# Nanobody mutations against flowering-promoting factor 1-like protein 1

The surface this nanobody covers on its target, flowering-promoting factor 1-like protein 1 from rosids, is made mostly of loops, together with some strand residues and a helical patch.

Target sequence: MITRILHYYGGSQQQRMRRKILLHLPTNEVVSSYGSLEKILKGLGWERYYSDADHLLQFHKRTSIDLISLPRDFSKFNSIHMYDIVVKNPNVFHVRDM

Starting nanobody: QVQLQESGGGLVQPGGSLRLSCAASGFTGGIIRMSWVRQAPGEGREWVSSIFKRDGSTYYDDSVKGRFTIARDNVKNTLYLLMDSLKSDDTAVYYCTTPVLDEDTYIFDSVWGQGTQVTVSS

Predicted complex (target, then binder):
Amino acid sequence: MITRILHYYGGSQQQRMRRKILLHLPTNEVVSSYGSLEKILKGLGWERYYSDADHLLQFHKRTSIDLISLPRDFSKFNSIHMYDIVVKNPNVFHVRDM
Amino acid sequence: QVQLQESGGGLVQPGGSLRLSCAASGFTGGIIRMSWVRQAPGEGREWVSSIFKRDGSTYYDDSVKGRFTIARDNVKNTLYLLMDSLKSDDTAVYYCTTPVLDEDTYIFDSVWGQGTQVTVSS
């Protein structure tokens, strides 16, 4: 999963893509903060998972094998994490260029 | 490198019991959660049960609740699934799986065992 996401995304020949955005399809709104993302994820059944890793923001779903793990520092949130969110929430999110 | 090995599957009559095992090795960090997933012929993979390391909490799909018990031996680093009152609908390949954190991306990706066949047939 991770290797496939990284390979597919990294195929761009242009100078490092600077901006991708994560779109929430039901509202057609850009996810612009962890506050808004957490609210959306909780509505989808995700719960905060509190681990010893203070530098991470993590979520789990009781009836799923999936975990979501994000860098707590939002400035490190990038397209790799966005695509992971898309894969783990089918038909809810979309990643596109700005 | 994380490795998972399932064992304990077999052929059993309806109403019978089996205990599946999943030996885990290659972990350098803590395991957050381990799960059993099954796949019947021609079907997608279905989550069966999970156990969390932190508080030992367990969760079950409704179809197995009261019949299956998930347990973990932290010393042996082995996951178990105790299956009682087996039905023909439980026939499937059973996999254990665990999320592994990629330290470079902070993404979890799941590692899977090879699976063990459980066949419930009269």

All structures and outcomes here are predicted, and none rests on a binding measurement. Residues are numbered sequentially along each chain, not by an antibody scheme. Each round mutates the running best, which at first is the starting nanobody.

## Round 1: R33Y

How does R33Y look for binding?

Result: Very poor; predicted binding deteriorates sharply. In CDR1, Arg33 hydrogen-bonds to the backbone of the target's Lys61, Ser64, Ile65 and Asp66. With tyrosine, the nanobody cannot be placed reliably on the target. This loop probably prefers a flexible, positive hydrogen-bond donor to a rigid ring.

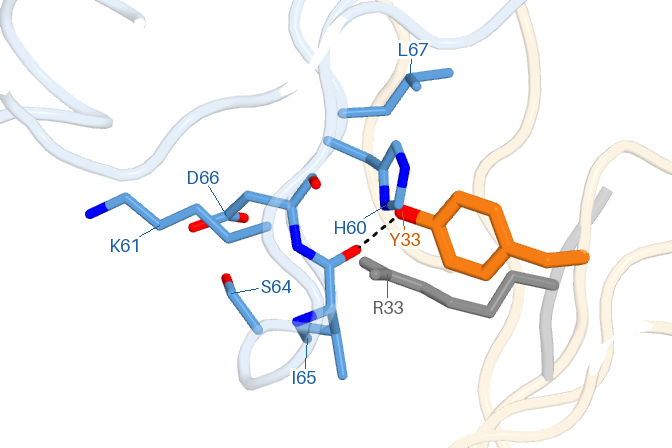
R33Y by the target's Lys61, Ser64, Ile65 and Asp66, with the old side chain gray, the new one orange and target residues blue. Here and below, any dashes link polar atoms that lie close in one sampled model; only those that persist from model to model count as bonds in the text.

## Round 2: S110G

Does S110G improve binding, or is it a liability?

Result: It is predicted to be a serious liability. Ser110 in CDR3 only grazes the target's Ile65, yet the glycine variant yields no trustworthy complex. So slight a contact does not explain the loss; glycine may make the loop too flexible.

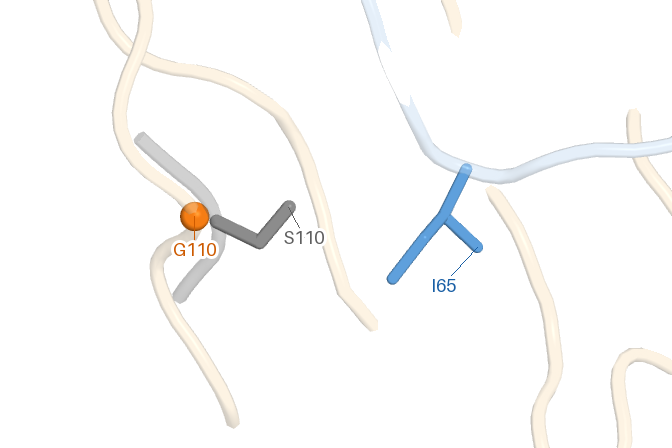
S110G beside the target's Ile65.

## Round 3: F52L

Is the F52L variant expected to keep, gain or lose binding?

Result: It is likely to gain binding, and it becomes the running best. Phe52 in CDR2 rests against the target's Tyr49 and His60, whereas leucine just brushes His60.

The binder's Arg33 trades its backbone hydrogen bonds to the target's Ile65 and Asp66 for a bond to Arg62, and the binder's Ser35 takes over its packing on Ile65. The smaller side chain may let the target loop settle more comfortably.

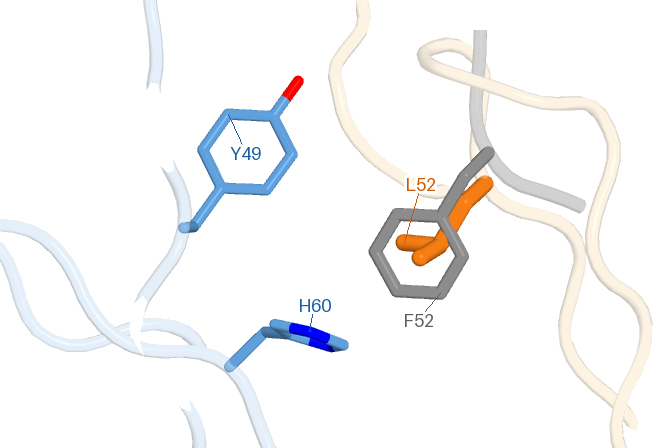
F52L near the target's Tyr49 and His60.

## Round 4: R33D + T105L

Following R33D + T105L, how does the binder compare with the running best?

Result: It is predicted to bind far worse. Arg33 had bonded to the backbone of the target's Lys61, Arg62 and Ser64, while Thr105 in CDR3 met Ile80 and His81 on the target's helix. No credible bound arrangement remains. Aspartate cannot donate hydrogen bonds to backbone carbonyls, which makes it a suspect, but neither mutation is tested alone.

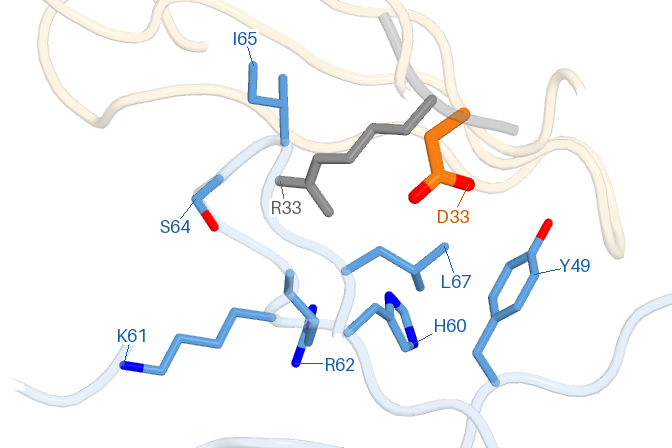
R33D near the target's Lys61, Arg62 and Ser64.

## Round 5: D104E

If I introduce D104E, does binding go down?

Result: No, predicted binding holds steady. Neither aspartate nor glutamate makes a lasting target contact from this CDR3 position, and the charge is the same, so there is probably little to disturb. Asp104 stays.

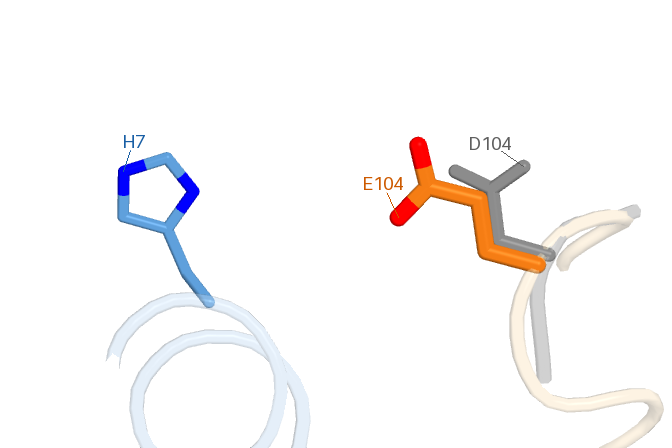
D104E with the target's His7.

## Round 6: S110G

Does S110G weaken binding now that the binder carries Leu52?

Result: Yes, it is predicted to. Ser110's light contacts with the target's Ile65 and Asp66 vanish, and the binder's Arg33 comes off the target's Leu67. New CDR3 contacts with the target's Ile2 and Leu56 do not compensate. Glycine's cost in both backgrounds suggests that the loop needs some restraint here.

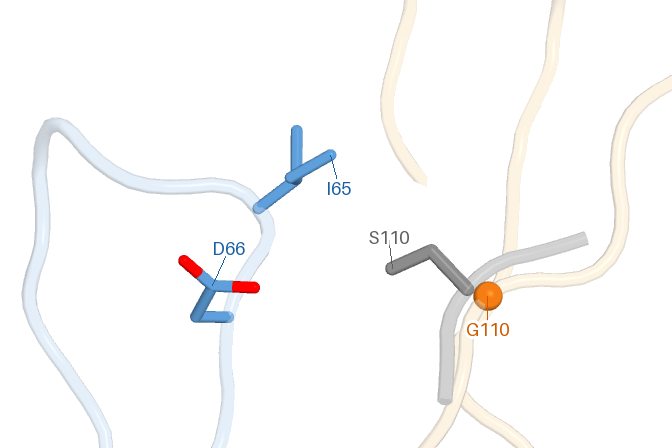
S110G beside the target's Ile65 and Asp66.

## Round 7: L101V

How does L101V look for binding?

Result: Very poor; modelled binding falls steeply. Leu101 in CDR3 lightly touches the target's strand residues Leu56 and Ser69, and the shorter valine holds no contact.

The binder also loses Ser35's packing on the target's Ile65 and Phe108's backbone hydrogen bond to the target's Lys88, although CDR2 gains some packing. Leucine may therefore support the shape of CDR3.

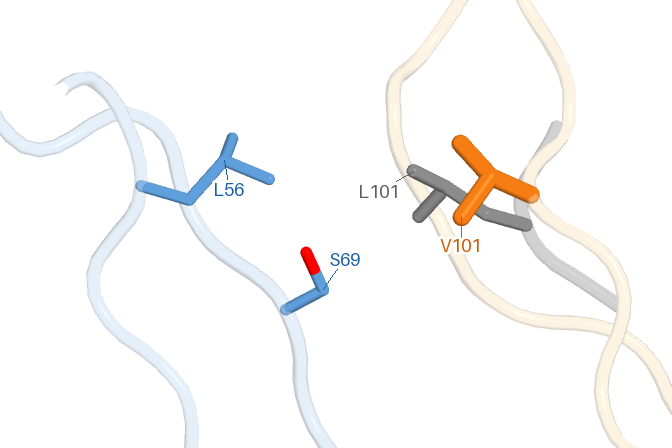
L101V near the target's Leu56 and Ser69.

## Round 8: F108E

Does F108E improve binding, or is it a liability?

Result: It is a major liability in the prediction. Phe108 in CDR3 lies against the target's Leu67 and Ser69, and its backbone bonds to Lys88. With glutamate, no dependable complex emerges. Burying a negative charge against hydrophobic Leu67 is a plausible cause.

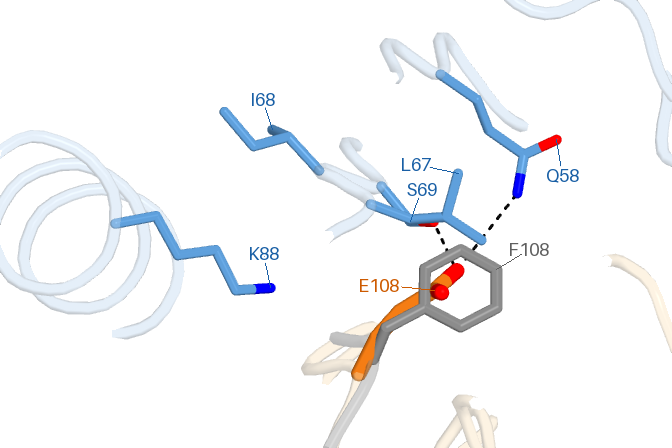
F108E among the target's Leu67, Ser69 and Lys88.

## Round 9: R54Y

Should the R54Y variant keep, gain or lose binding?

Result: It is likely to lose binding. Arginine and tyrosine both lean on the target's Tyr49 from this CDR2 position, but the binder's Ser35 loses touch with the target's Ile65. The local contacts do not explain the decline, though a bulky ring might shift how the nanobody sits.

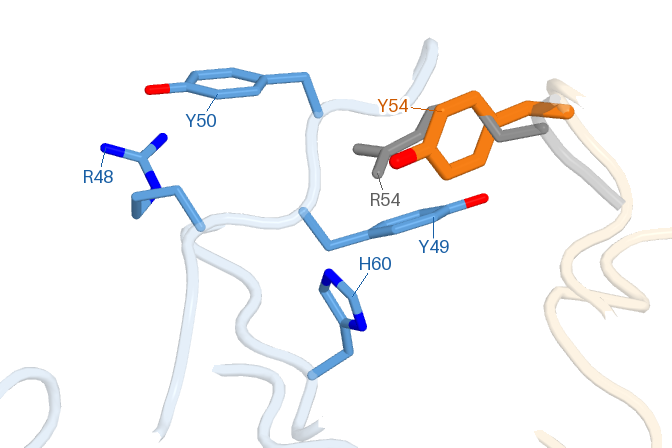
R54Y beside the target's Tyr49 and Tyr50.

## Round 10: P99L

Following P99L, how does binding compare with that of the running best?

Result: It is computed to be worse. Pro99 in CDR3 sits against the target's Leu67. Leucine keeps that contact and adds Asp66, while the binder's Tyr106 reaches the target's Pro71. Proline's rigid backbone may be worth more than the extra packing.

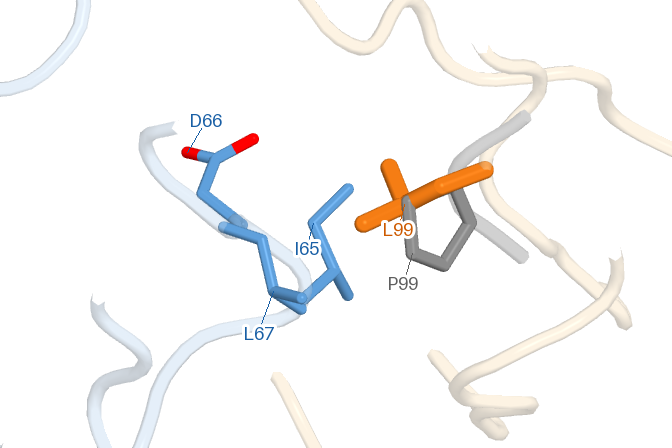
P99L by the target's Asp66 and Leu67.

## Round 11: F108S

If I introduce F108S, does binding drop?

Result: No, it is expected to hold steady, and Phe108 stays. Serine gives up the target's Ser69 but retains the Leu67 contact and the backbone bond to Lys88, while CDR1 and CDR2 contacts shift. The ring thus seems dispensable, which points to charge as glutamate's problem.

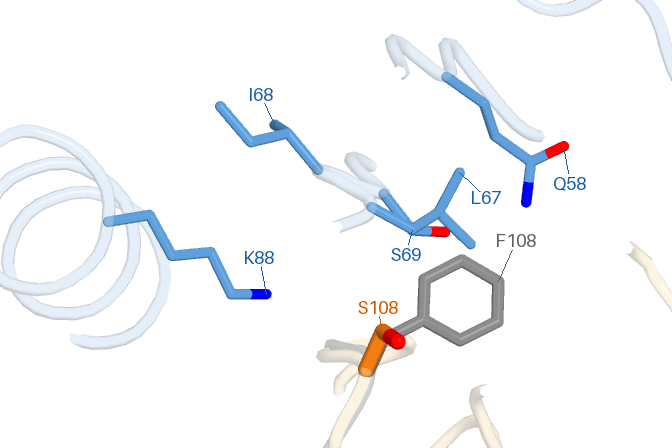
F108S among the target's Leu67, Ser69 and Lys88.

## Round 12: I107L

Does I107L weaken binding?

Result: Yes, predicted binding weakens. Ile107 in CDR3 rests on Ile80 and Asp84 of the target's helix. Leucine also reaches His81, but the binder's Thr105 leaves Ile80, and its Phe108 loses the backbone bond to the target's Lys88. Moving the side chain's branch point probably displaces these neighbours.

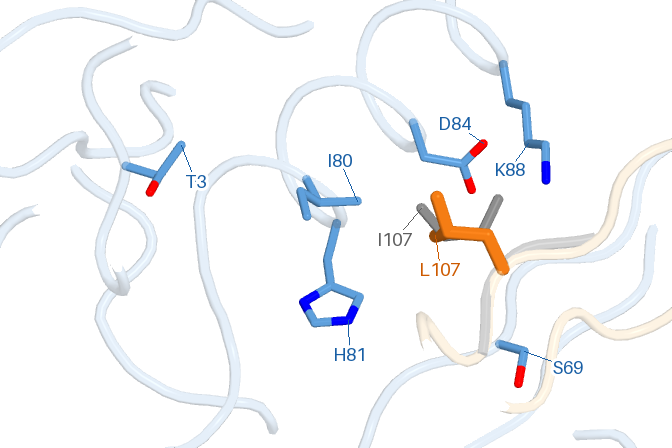
I107L against the target's Ile80, His81 and Asp84.

## Round 13: L52R + D109R

How does L52R + D109R look for binding?

Result: Unremarkable, with modelled binding about the same. Arg52 turns a faint contact with the target's His60 into a hydrogen bond, while CDR3 position 109 has no stable partner before or after. Both mutations may be neutral, or their effects may cancel. Neither is carried forward.

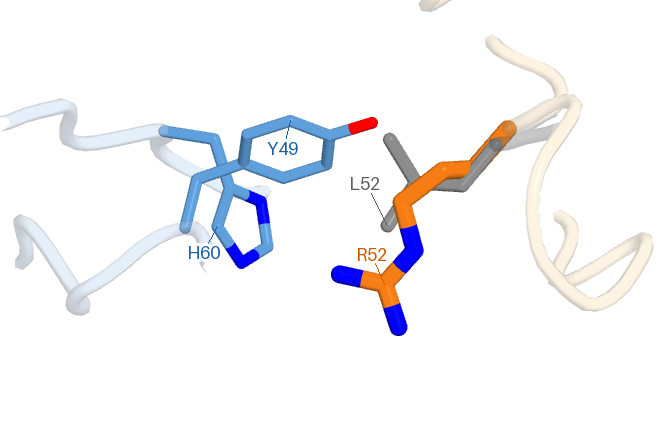
L52R near the target's Tyr49 and His60.

## Round 14: I107V

Does I107V improve binding, or is it a liability?

Result: Neither; it is predicted to be neutral, so Ile107 stays. Valine keeps the target's Asp84 but lets go of Ile80, and the binder's Tyr106 picks up the target's Pro71. Unlike leucine, valine branches at the beta carbon as isoleucine does, which may be why it is tolerated.

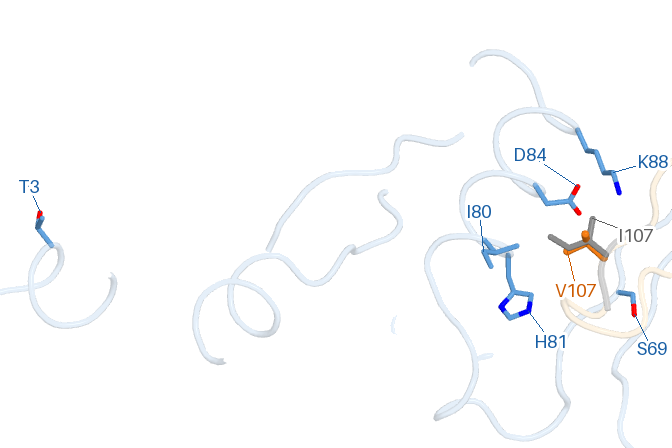
I107V near the target's Ile80 and Asp84.

## Round 15: R33K

Is the R33K variant expected to keep, gain or lose binding?

Result: It is likely to gain binding, and it becomes the running best. Lysine preserves the bonds to the backbone of the target's Lys61 and Ser64, dropping arginine's contacts with Arg62 and Leu67. The binder's Leu52 and Tyr59 now press against the target's His60. A compact ammonium group may fit this loop better than arginine's broad tip while supplying the same charge.

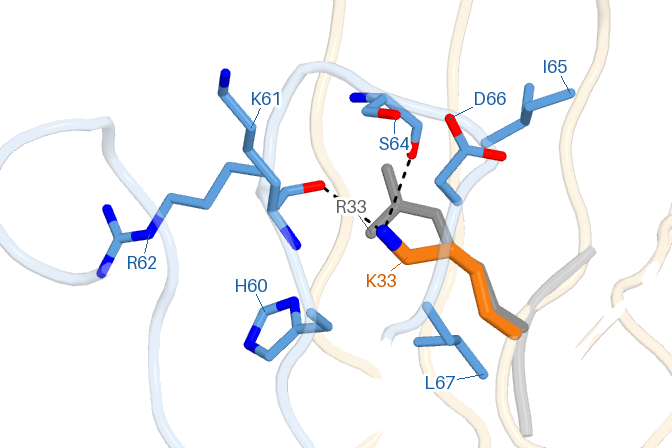
R33K by the target's His60, Lys61 and Ser64.

## Round 16: F108A + D109E

Following F108A + D109E, how does the binder compare with the running best?

Result: It is predicted to bind better, and both mutations are carried forward. Phe108 by now contacts the target's Gln58, Leu67, Ile68 and Ser69; alanine keeps only Leu67, along with the backbone bond to Lys88. Glu109 lacks Asp109's glancing contact with the target's Met1.

Elsewhere, the backbone of the binder's Ile32 gains a hydrogen bond to the target's Tyr49. Less bulk may allow closer seating, but the gain cannot be assigned to either mutation alone.

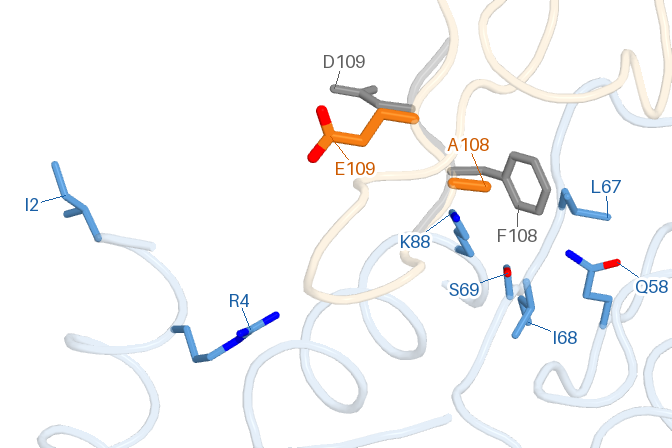
F108A + D109E with the target's Gln58, Leu67, Ser69 and Lys88.

## Round 17: R54V

If I introduce R54V, does binding go down?

Result: No, computed binding holds steady, and Arg54 stays. In this background, arginine packs against the target's Tyr49 and Tyr50, bonds to Tyr50's backbone and forms a salt bridge with Asp52. Valine engages just Tyr49, through packing and its own backbone. The lost polar contacts may be worth little because water competes for them.

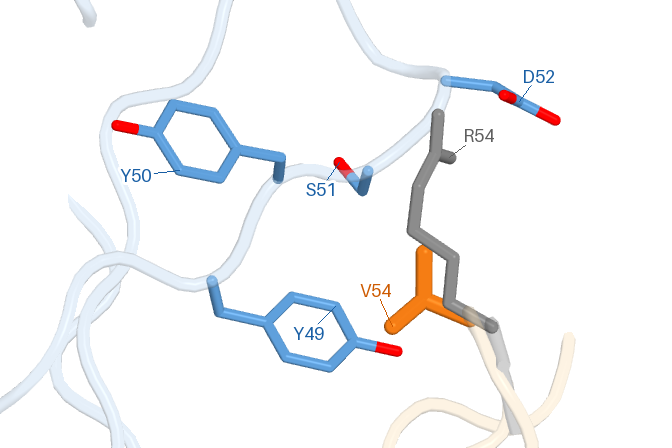
R54V near the target's Tyr49, Tyr50 and Asp52.

## Round 18: S110H

Does S110H weaken binding?

Result: No, predicted binding looks unaffected, and Ser110 stays. Where serine skims the target's Ile65, histidine packs against it and bonds to its backbone. The binder's Lys33 also gains a bond to the target's His60. Given glycine's results, having a side chain here may matter more than the contacts it makes.

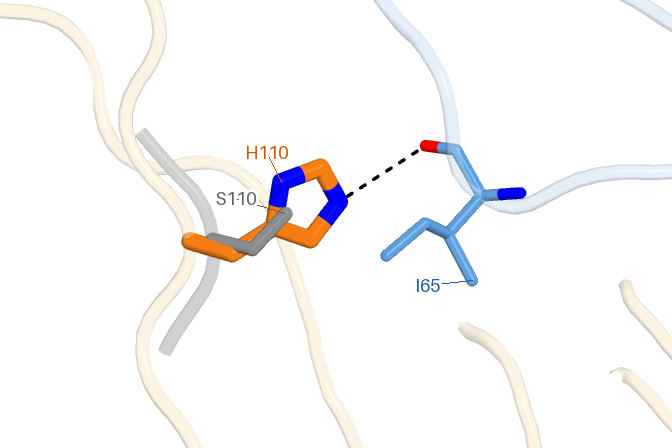
S110H beside the target's Ile65.

## The overall best: R33K + F52L + F108A + D109E

Final nanobody: QVQLQESGGGLVQPGGSLRLSCAASGFTGGIIKMSWVRQAPGEGREWVSSILKRDGSTYYDDSVKGRFTIARDNVKNTLYLLMDSLKSDDTAVYYCTTPVLDEDTYIAESVWGQGTQVTVSS

This design is predicted to bind far better than the starting nanobody, and its interface is modelled with confidence.

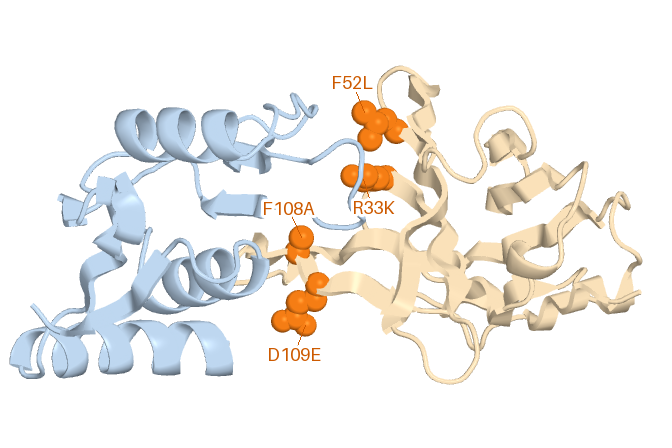
The whole final complex, with the target pale blue, the binder pale orange and the side chains that differ from the start as orange spheres.

## What this target wants from a binder

At the target loop from His60 to Leu67, the predictions favor a positive hydrogen-bond donor at binder position 33, preferably lysine, and leucine over phenylalanine at 52. The binder's Ser35, Trp47, Tyr59, Thr97 and Trp112 also line this loop, though none is varied.

Along the target's strands and helix, binder residues 105 to 108 supply packing and backbone hydrogen bonds. The predictions favor a beta-branched hydrophobic residue at 107 and accept a small, uncharged one at 108, with alanine paired with Glu109 faring best. They also favor keeping Pro99 and Leu101, probably for the shape of CDR3.

In the binder, the predictions argue against tyrosine at 33 or 54, the R33D + T105L pair, leucine at 107, glutamate at 108 and glycine at 110. Extra contacts alone do not reliably improve predicted binding.